Engineer: The target is bacterial Stage VI sporulation protein F: MDIKGKIEEIVERVKADKDFSSKFMSDPVKAVESVIGIDLPDAQINALIDGVKAKLTADKAGDMLGSIKKLF

The starting nanobody, numbered sequentially along its chain, is: QVQLVESGGGVVQAGGSLRLSCAASGSNFRILVWAWYRQAPGNVRRLVAAILAVNDRTNYEDSVRGRFTISRDNAENTVSLQMNSLKPEDTAIYYCNVFYIDLISGIILQSWGQGTQVTVSS

Structure prediction before any mutation:
Amino acid sequence: MDIKGKIEEIVERVKADKDFSSKFMSDPVKAVESVIGIDLPDAQINALIDGVKAKLTADKAGDMLGSIKKLF
Amino acid sequence: QVQLVESGGGVVQAGGSLRLSCAASGSNFRILVWAWYRQAPGNVRRLVAAILAVNDRTNYEDSVRGRFTISRDNAENTVSLQMNSLKPEDTAIYYCNVFYIDLISGIILQSWGQGTQVTVSS
């Protein structure tokens, strides 16, 4: 399985789909399982969740810094 | 997710004042940056003022500096924009914006209000 590719797919889904975003925030295990469609060990599910959270935070932190840099 | 509700817009004569307010609601969040943007007809949305939640450091777009004051109330989870000496050029839809951390997931998120119209007549 392409873990990095799945992380990017889930990240894009969270950005594009408000209902999926809400599901990921409240129950990330179920949200991830709904995308990957196969049974994975808990360690791999958690790695996907952690990767998605890290990417979303990094992207949004960049957006925040870019927005305020014009004034600060 | 955090919901934002703006209020305080309206129609005012040049030289007048308005105070915009924005309330944030939700659970388990911490705001990092409050900002006001505005969008005049035919123009892009532009940053007007920002305040950092960590230290209340503020800054402003040059055209509003000295006339507008951004402030926040941490207890009420609100930000305000006091707009004095208003000019017709300040006519725009004003949007509240936040960057915040969701304390459950640890993710940084952004929310926008729906906007409030400010019209300054000469």
């Amino acid at each position: 399985m392409d873990i990095k590719g799945k992380i990017e797919e889930i990240v894009e889904r969270v950005k594009a789909d408000k209902d999926f975003s809400s599901k990921f925030m409240s129950d990330p295990v179920k949200a991830v399982e709904s995308v990957i469609g196969i049974d994975l060990p808990d360690a791999q599910i958690n790695a996907l969740i952690d990767g998605v959270k890290a990417k979303l935070t990094a992207d949004k932190a960049g957006d925040m810094l870019g927005s305020i840099k014009k004034l600060f | 997710q955090v919901q934002l509700v703006e209020s305080g817009g309206g129609v005012v004569q040049a030289g007048g004042s308005l105070r915009l307010s924005c309330a944030a609601s939700g659970s388990n969040f911490r705001i990092l940056v409050w900002a006001w943007y505005r969008q005049a007809p035919g123009n892009v949305r532009r940053l007007v003022a920002a305040i950092l939640a960590v230290n209340d450091r503020t800054n402003y777009e040059d055209s509003v500096r000295g006339r507008f004051t951004i402030s926040r109330d941490n207890a009420e989870n609100t930000v305000s924009l006091q707009m004095n000496s208003l000019k017709p050029e300040d006519t725009a839809i004003y949007y509240c914006n936040v960057f915040y951390i969701d304390l459950i997931s640890g993710i940084i998120l952004q929310s926008w209000g729906q906007g409030t119209q400010v019209t300054v007549s000469s």

Analyst: All structures and binding effects here are computed, not measured.

Engineer: In round one, what do L52D and S105G do to affinity?

Analyst: They reduce predicted affinity. CDR2 trades a leucine for a charge and CDR3 loses a hydroxyl, but neither design docks reliably, so contacts cannot explain the drop. The start remains the incumbent.

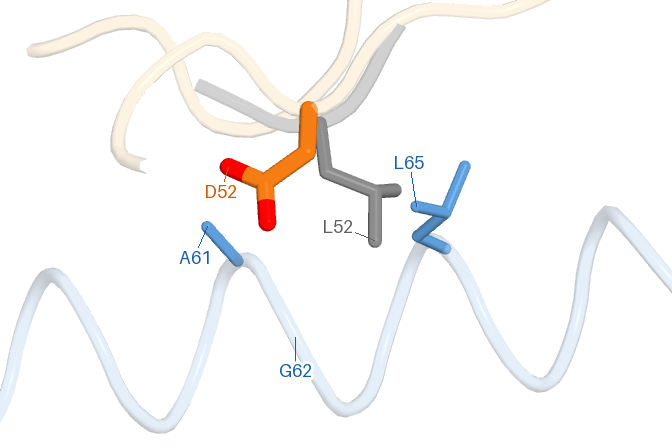
L52D near target A61, G62 and L65, with the old binder overlaid on the new pose (old side chain gray, new orange, target blue). Throughout, dashed lines are the polar contacts of just the one model drawn; a bond that most other predictions lack is treated as absent in the text.

Engineer: Say what L32K and G106T do to the interaction.

Analyst: They loosen it in the model and are dropped. CDR1 gains a charge and CDR3 loses a flexible glycine, again without a trustworthy pose to interpret.

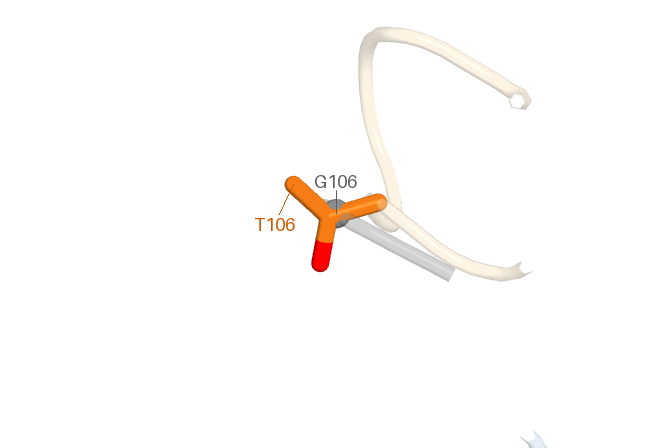
G106T, with no target residue close enough to draw.

Engineer: Are T58S and F99Y beneficial?

Analyst: Yes, predicted binding improves, and this becomes the incumbent. A credible pose emerges: Y99 in CDR3 rests against the target's helical K60, D63 and M64 and hydrogen-bonds to its S67, which phenylalanine's side chain could not do. S58 in CDR2 grazes target F72. Either mutation could be responsible.

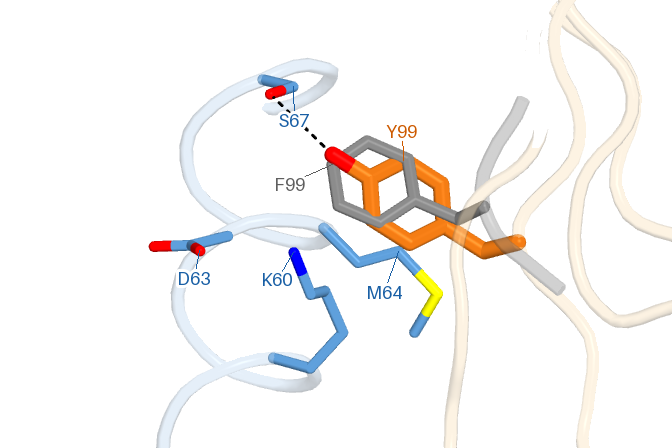
F99Y with target K60, D63, M64 and S67.

Engineer: Do V33Q and I51Y make it a weaker binder?

Analyst: Yes, far weaker by prediction, so neither is kept. V33 in CDR1 sits against target M64 and I68, while I51 in CDR2 has no consistent contact. The variant no longer docks convincingly, perhaps because polar glutamine suits that hydrophobic patch poorly.

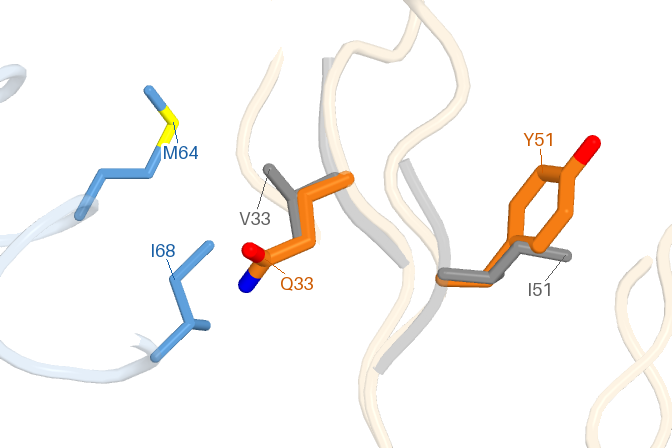
V33Q and I51Y overlaid on the earlier pose, with target M64 and I68.

Engineer: What happens to affinity with A50L and S105N?

Analyst: Predicted affinity rises sharply, giving a new incumbent. In CDR2, A50 only brushes target I68, L71 and F72, whereas the larger leucine nestles against all three. N105 turns a glancing contact with target K53 into a firmer one. The binder's L52 also reaches I68, and its Q110 leans on and hydrogen-bonds to K60. A closer fit at both ends may explain the gain.

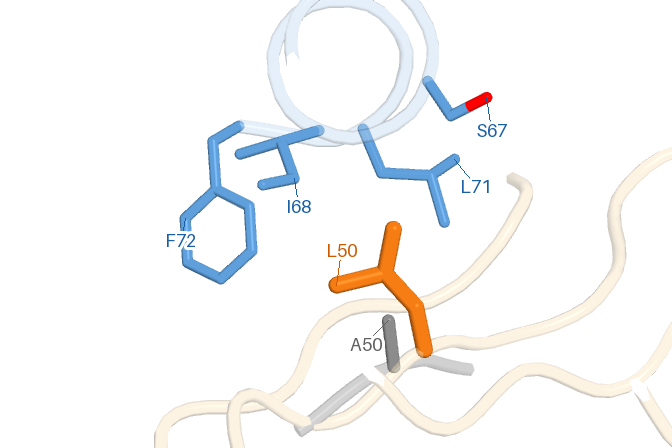
A50L with target S67, I68, L71 and F72.

Engineer: How do S58T and N105T affect the interaction?

Analyst: They loosen it greatly in the model and are discarded. Position 58 slips from target F72, and 105 moves from target K53 to M25. CDR3 seems to shift: G106's backbone replaces I108's in hydrogen-bonding to target T57, I107 reaches target L56, and Q110 loses its bond to K60.

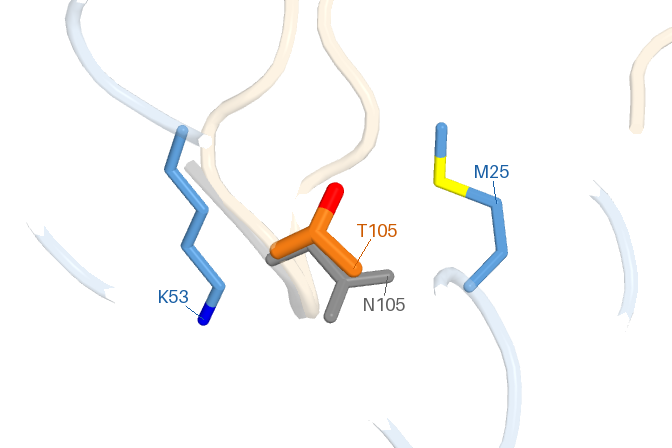
N105T with target M25 and K53.

Engineer: Do L32Y and I107H help engagement?

Analyst: No, they are predicted to be very detrimental, and the incumbent stays. L32 contacts target M64, and I107 in CDR3 contacts target M25 and K53. With more polar rings in their place the pose becomes uncertain, suggesting that at least one site prefers an aliphatic side chain.

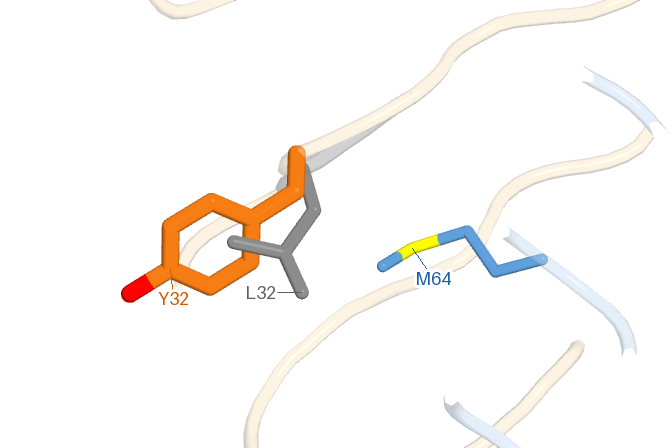
L32Y overlaid on the earlier pose, with target M64.

Engineer: Is the binder weaker with V54S, I104D and I107L?

Analyst: Yes, much weaker in the prediction, so all are dropped. Positions 54 and 104 lack stable contacts before and after, and L107 keeps target M25 and K53. The binder's V33 gains contact with I68, but its I108 and Q110 lose their hydrogen bonds to T57 and K60. The cause is unclear.

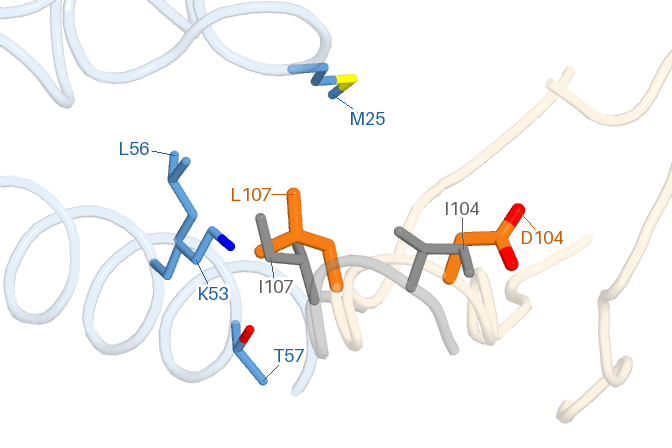
I107L and I104D with target M25, K53, L56 and T57.

Engineer: What do N105S and G106Y do to affinity?

Analyst: They cut predicted affinity steeply and are not kept. N105 lies against target K53 and G106 skims target T57; afterwards there is no dependable pose. Serine may offer too little contact, or tyrosine may disturb a loop that needs glycine's flexibility.

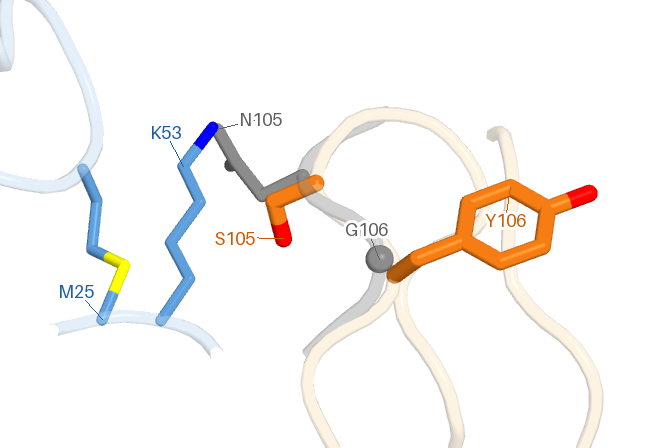
G106Y and N105S overlaid on the earlier pose, with target M25 and K53.

Engineer: Say what L50A, I51Y and I107L do to the interaction.

Analyst: They tighten the modelled interaction, and all three enter the incumbent. L107 adds target L56 to M25 and K53, and N105 gains a backbone hydrogen bond with K53. Back as alanine, position 50 only grazes target I68, L71 and F72, while the binder's L52 shifts from I68 to F72. Y51 makes no lasting contact. The I108 and Q110 hydrogen bonds disappear, so neither seems essential. I51Y and I107L each appeared in a losing round, so their companions appear to matter.

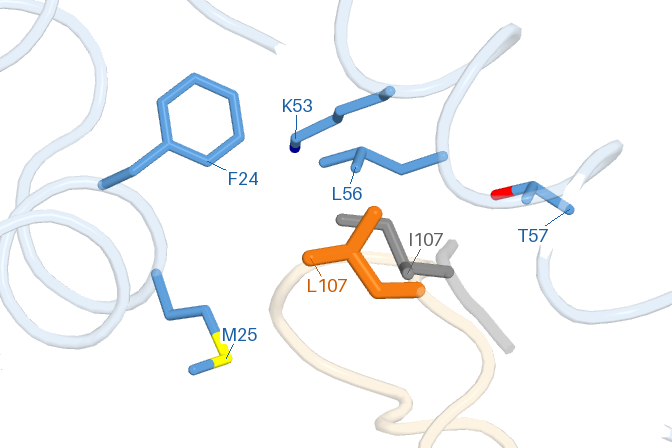
I107L with target F24, M25, K53, L56 and T57.

Engineer: Are L52Y, S58T and Y99R an advantage?

Analyst: No, predicted binding suffers badly, and the incumbent stands. L52 and, lightly, S58 touch target F72, while Y99 covers target K60, D63 and M64. All three sites change and the pose becomes unreliable, so no single mutation can be blamed.

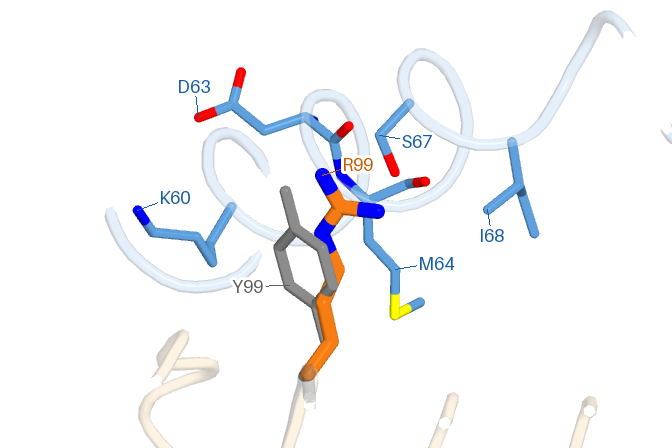
Y99R overlaid on the earlier pose, with target K60, D63, M64, S67 and I68.

Engineer: Do Y99D and G106L weaken binding?

Analyst: Yes, severely in the model, which finds no convincing pose; both are dropped. Aspartate removes the ring and puts a negative charge near target D63, while leucine adds bulk where glycine skims target T57. Either could hurt.

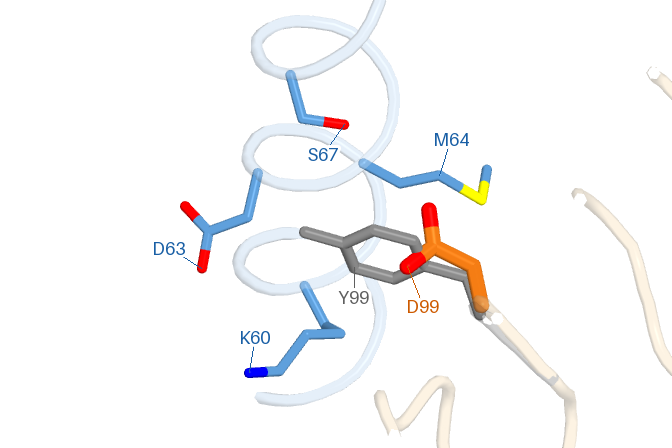
Y99D overlaid on the earlier pose, with target K60, D63, M64 and S67.

Engineer: Where do L32V and Y99R leave affinity?

Analyst: Far lower by prediction, with docking uncertain and the incumbent unchanged. Both original residues touch target M64, and a shorter valine plus a charged arginine probably cover that methionine less well.

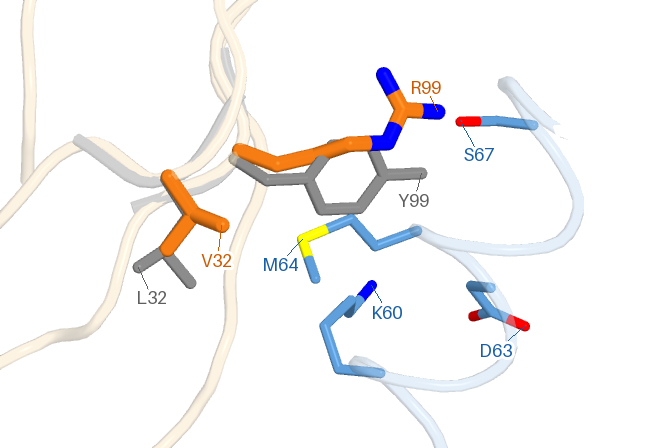
Y99R and L32V overlaid on the earlier pose, with target K60, D63, M64 and S67.

Engineer: What do Y99R and I108L do to the interaction?

Analyst: They loosen it drastically in the model and are discarded. I108 fits against target T57, K60 and A61, sharing K60 with Y99, and the variant has no reliable pose. Leucine is a mild substitution, so the recurring arginine is the likelier cause, though it is never tested alone.

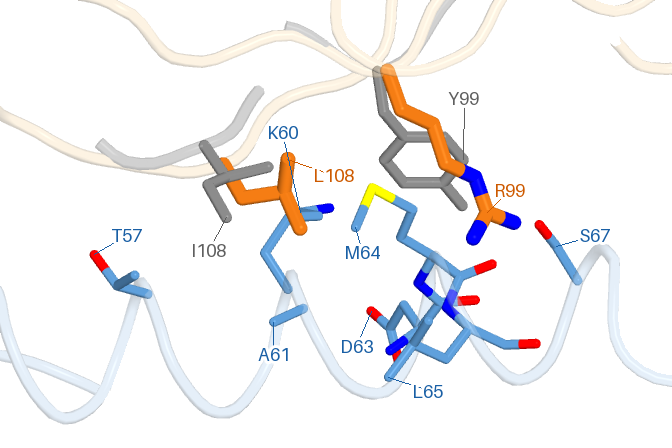
Y99R and I108L overlaid on the earlier pose, with target T57, K60, A61, D63 and M64.

Engineer: Is there a benefit from Y99L and N105G?

Analyst: No, they are predicted to be highly detrimental and are not kept. The pose supporting Y99's contacts and N105's backbone bond with target K53 becomes doubtful. Hydrophobicity alone may not replace tyrosine's broad ring, though glycine could also make the loop too floppy.

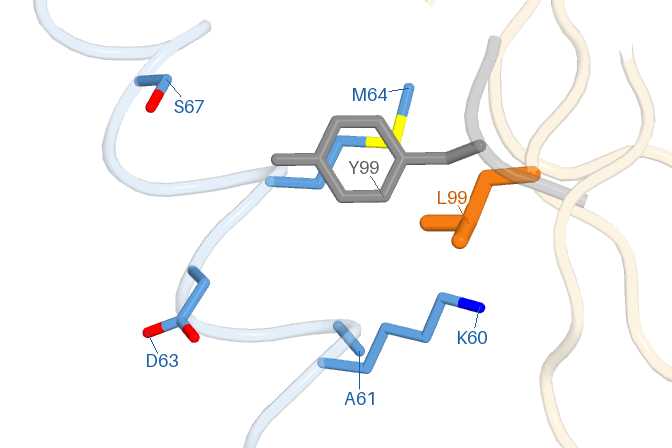
Y99L with target K60, A61, D63, M64 and S67.

Engineer: Do L32R and L109E give a weaker binder?

Analyst: Yes, the predicted loss is large, and the incumbent holds. Unlike leucine, R32 hardly meets target M64. Position 109 in CDR3 leaves target M25 and merely brushes K60, although the binder's L52 regains I68. Charges are plausibly poor partners for these two methionines.

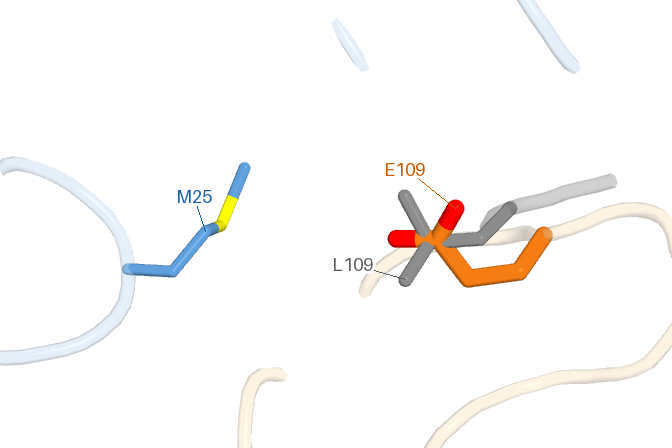
L109E with target M25.

Engineer: What do S58T, N105S and L107I do to affinity?

Analyst: They greatly reduce predicted affinity and are dropped. T58 grazes target F72 as serine does. S105 loses the backbone bond and only skims target K53, and I107 keeps target M25 and K53 but loses L56. The binder's L52 regains I68 and its Y99 bonds to S67 again, yet these apparently cannot offset the looser CDR3 contacts.

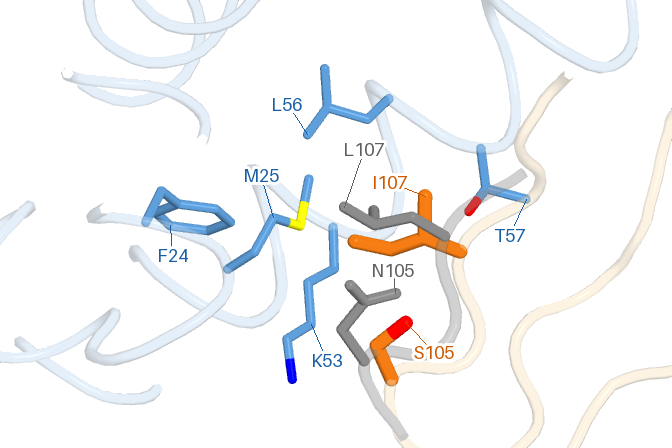
L107I and N105S with target F24, M25, K53, L56 and T57.

Engineer: Which design is best overall?

Analyst: The round-ten incumbent, carrying I51Y, T58S, F99Y, S105N and I107L. It is predicted to bind far better than the start, with moderate confidence in its interface: QVQLVESGGGVVQAGGSLRLSCAASGSNFRILVWAWYRQAPGNVRRLVAAYLAVNDRSNYEDSVRGRFTISRDNAENTVSLQMNSLKPEDTAIYYCNVYYIDLINGLILQSWGQGTQVTVSS

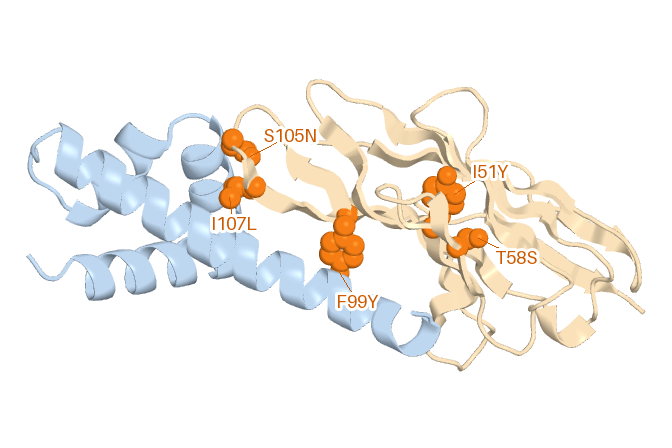
The whole final complex, target pale blue and binder pale orange, with side chains that differ from the start as orange spheres.

Engineer: What does this target want from a binder?

Analyst: The predictions favor largely hydrophobic coverage of its helices. In CDR3, that means tyrosine at 99 against target K60, D63 and M64, and asparagine at 105 with its backbone bond to K53. Aliphatic residues complete the loop: L107 on target M25, K53 and L56, I108 on T57, K60 and A61, and L109 on M25.

The binder's L32 and V33 cover target M64, with V33 also on I68. Its framework L47 meets I68 and L71, its L52 meets F72, and its N59 lies against L71 and F72 while hydrogen-bonding to L71's backbone. Position 50 accommodates alanine or leucine.

The predictions disfavor charges at binder positions 32, 99 and 109, replacing Y99 or N105, enlarging G106, and restoring threonine at 58. Every mutation comes with others, so these preferences remain inferences.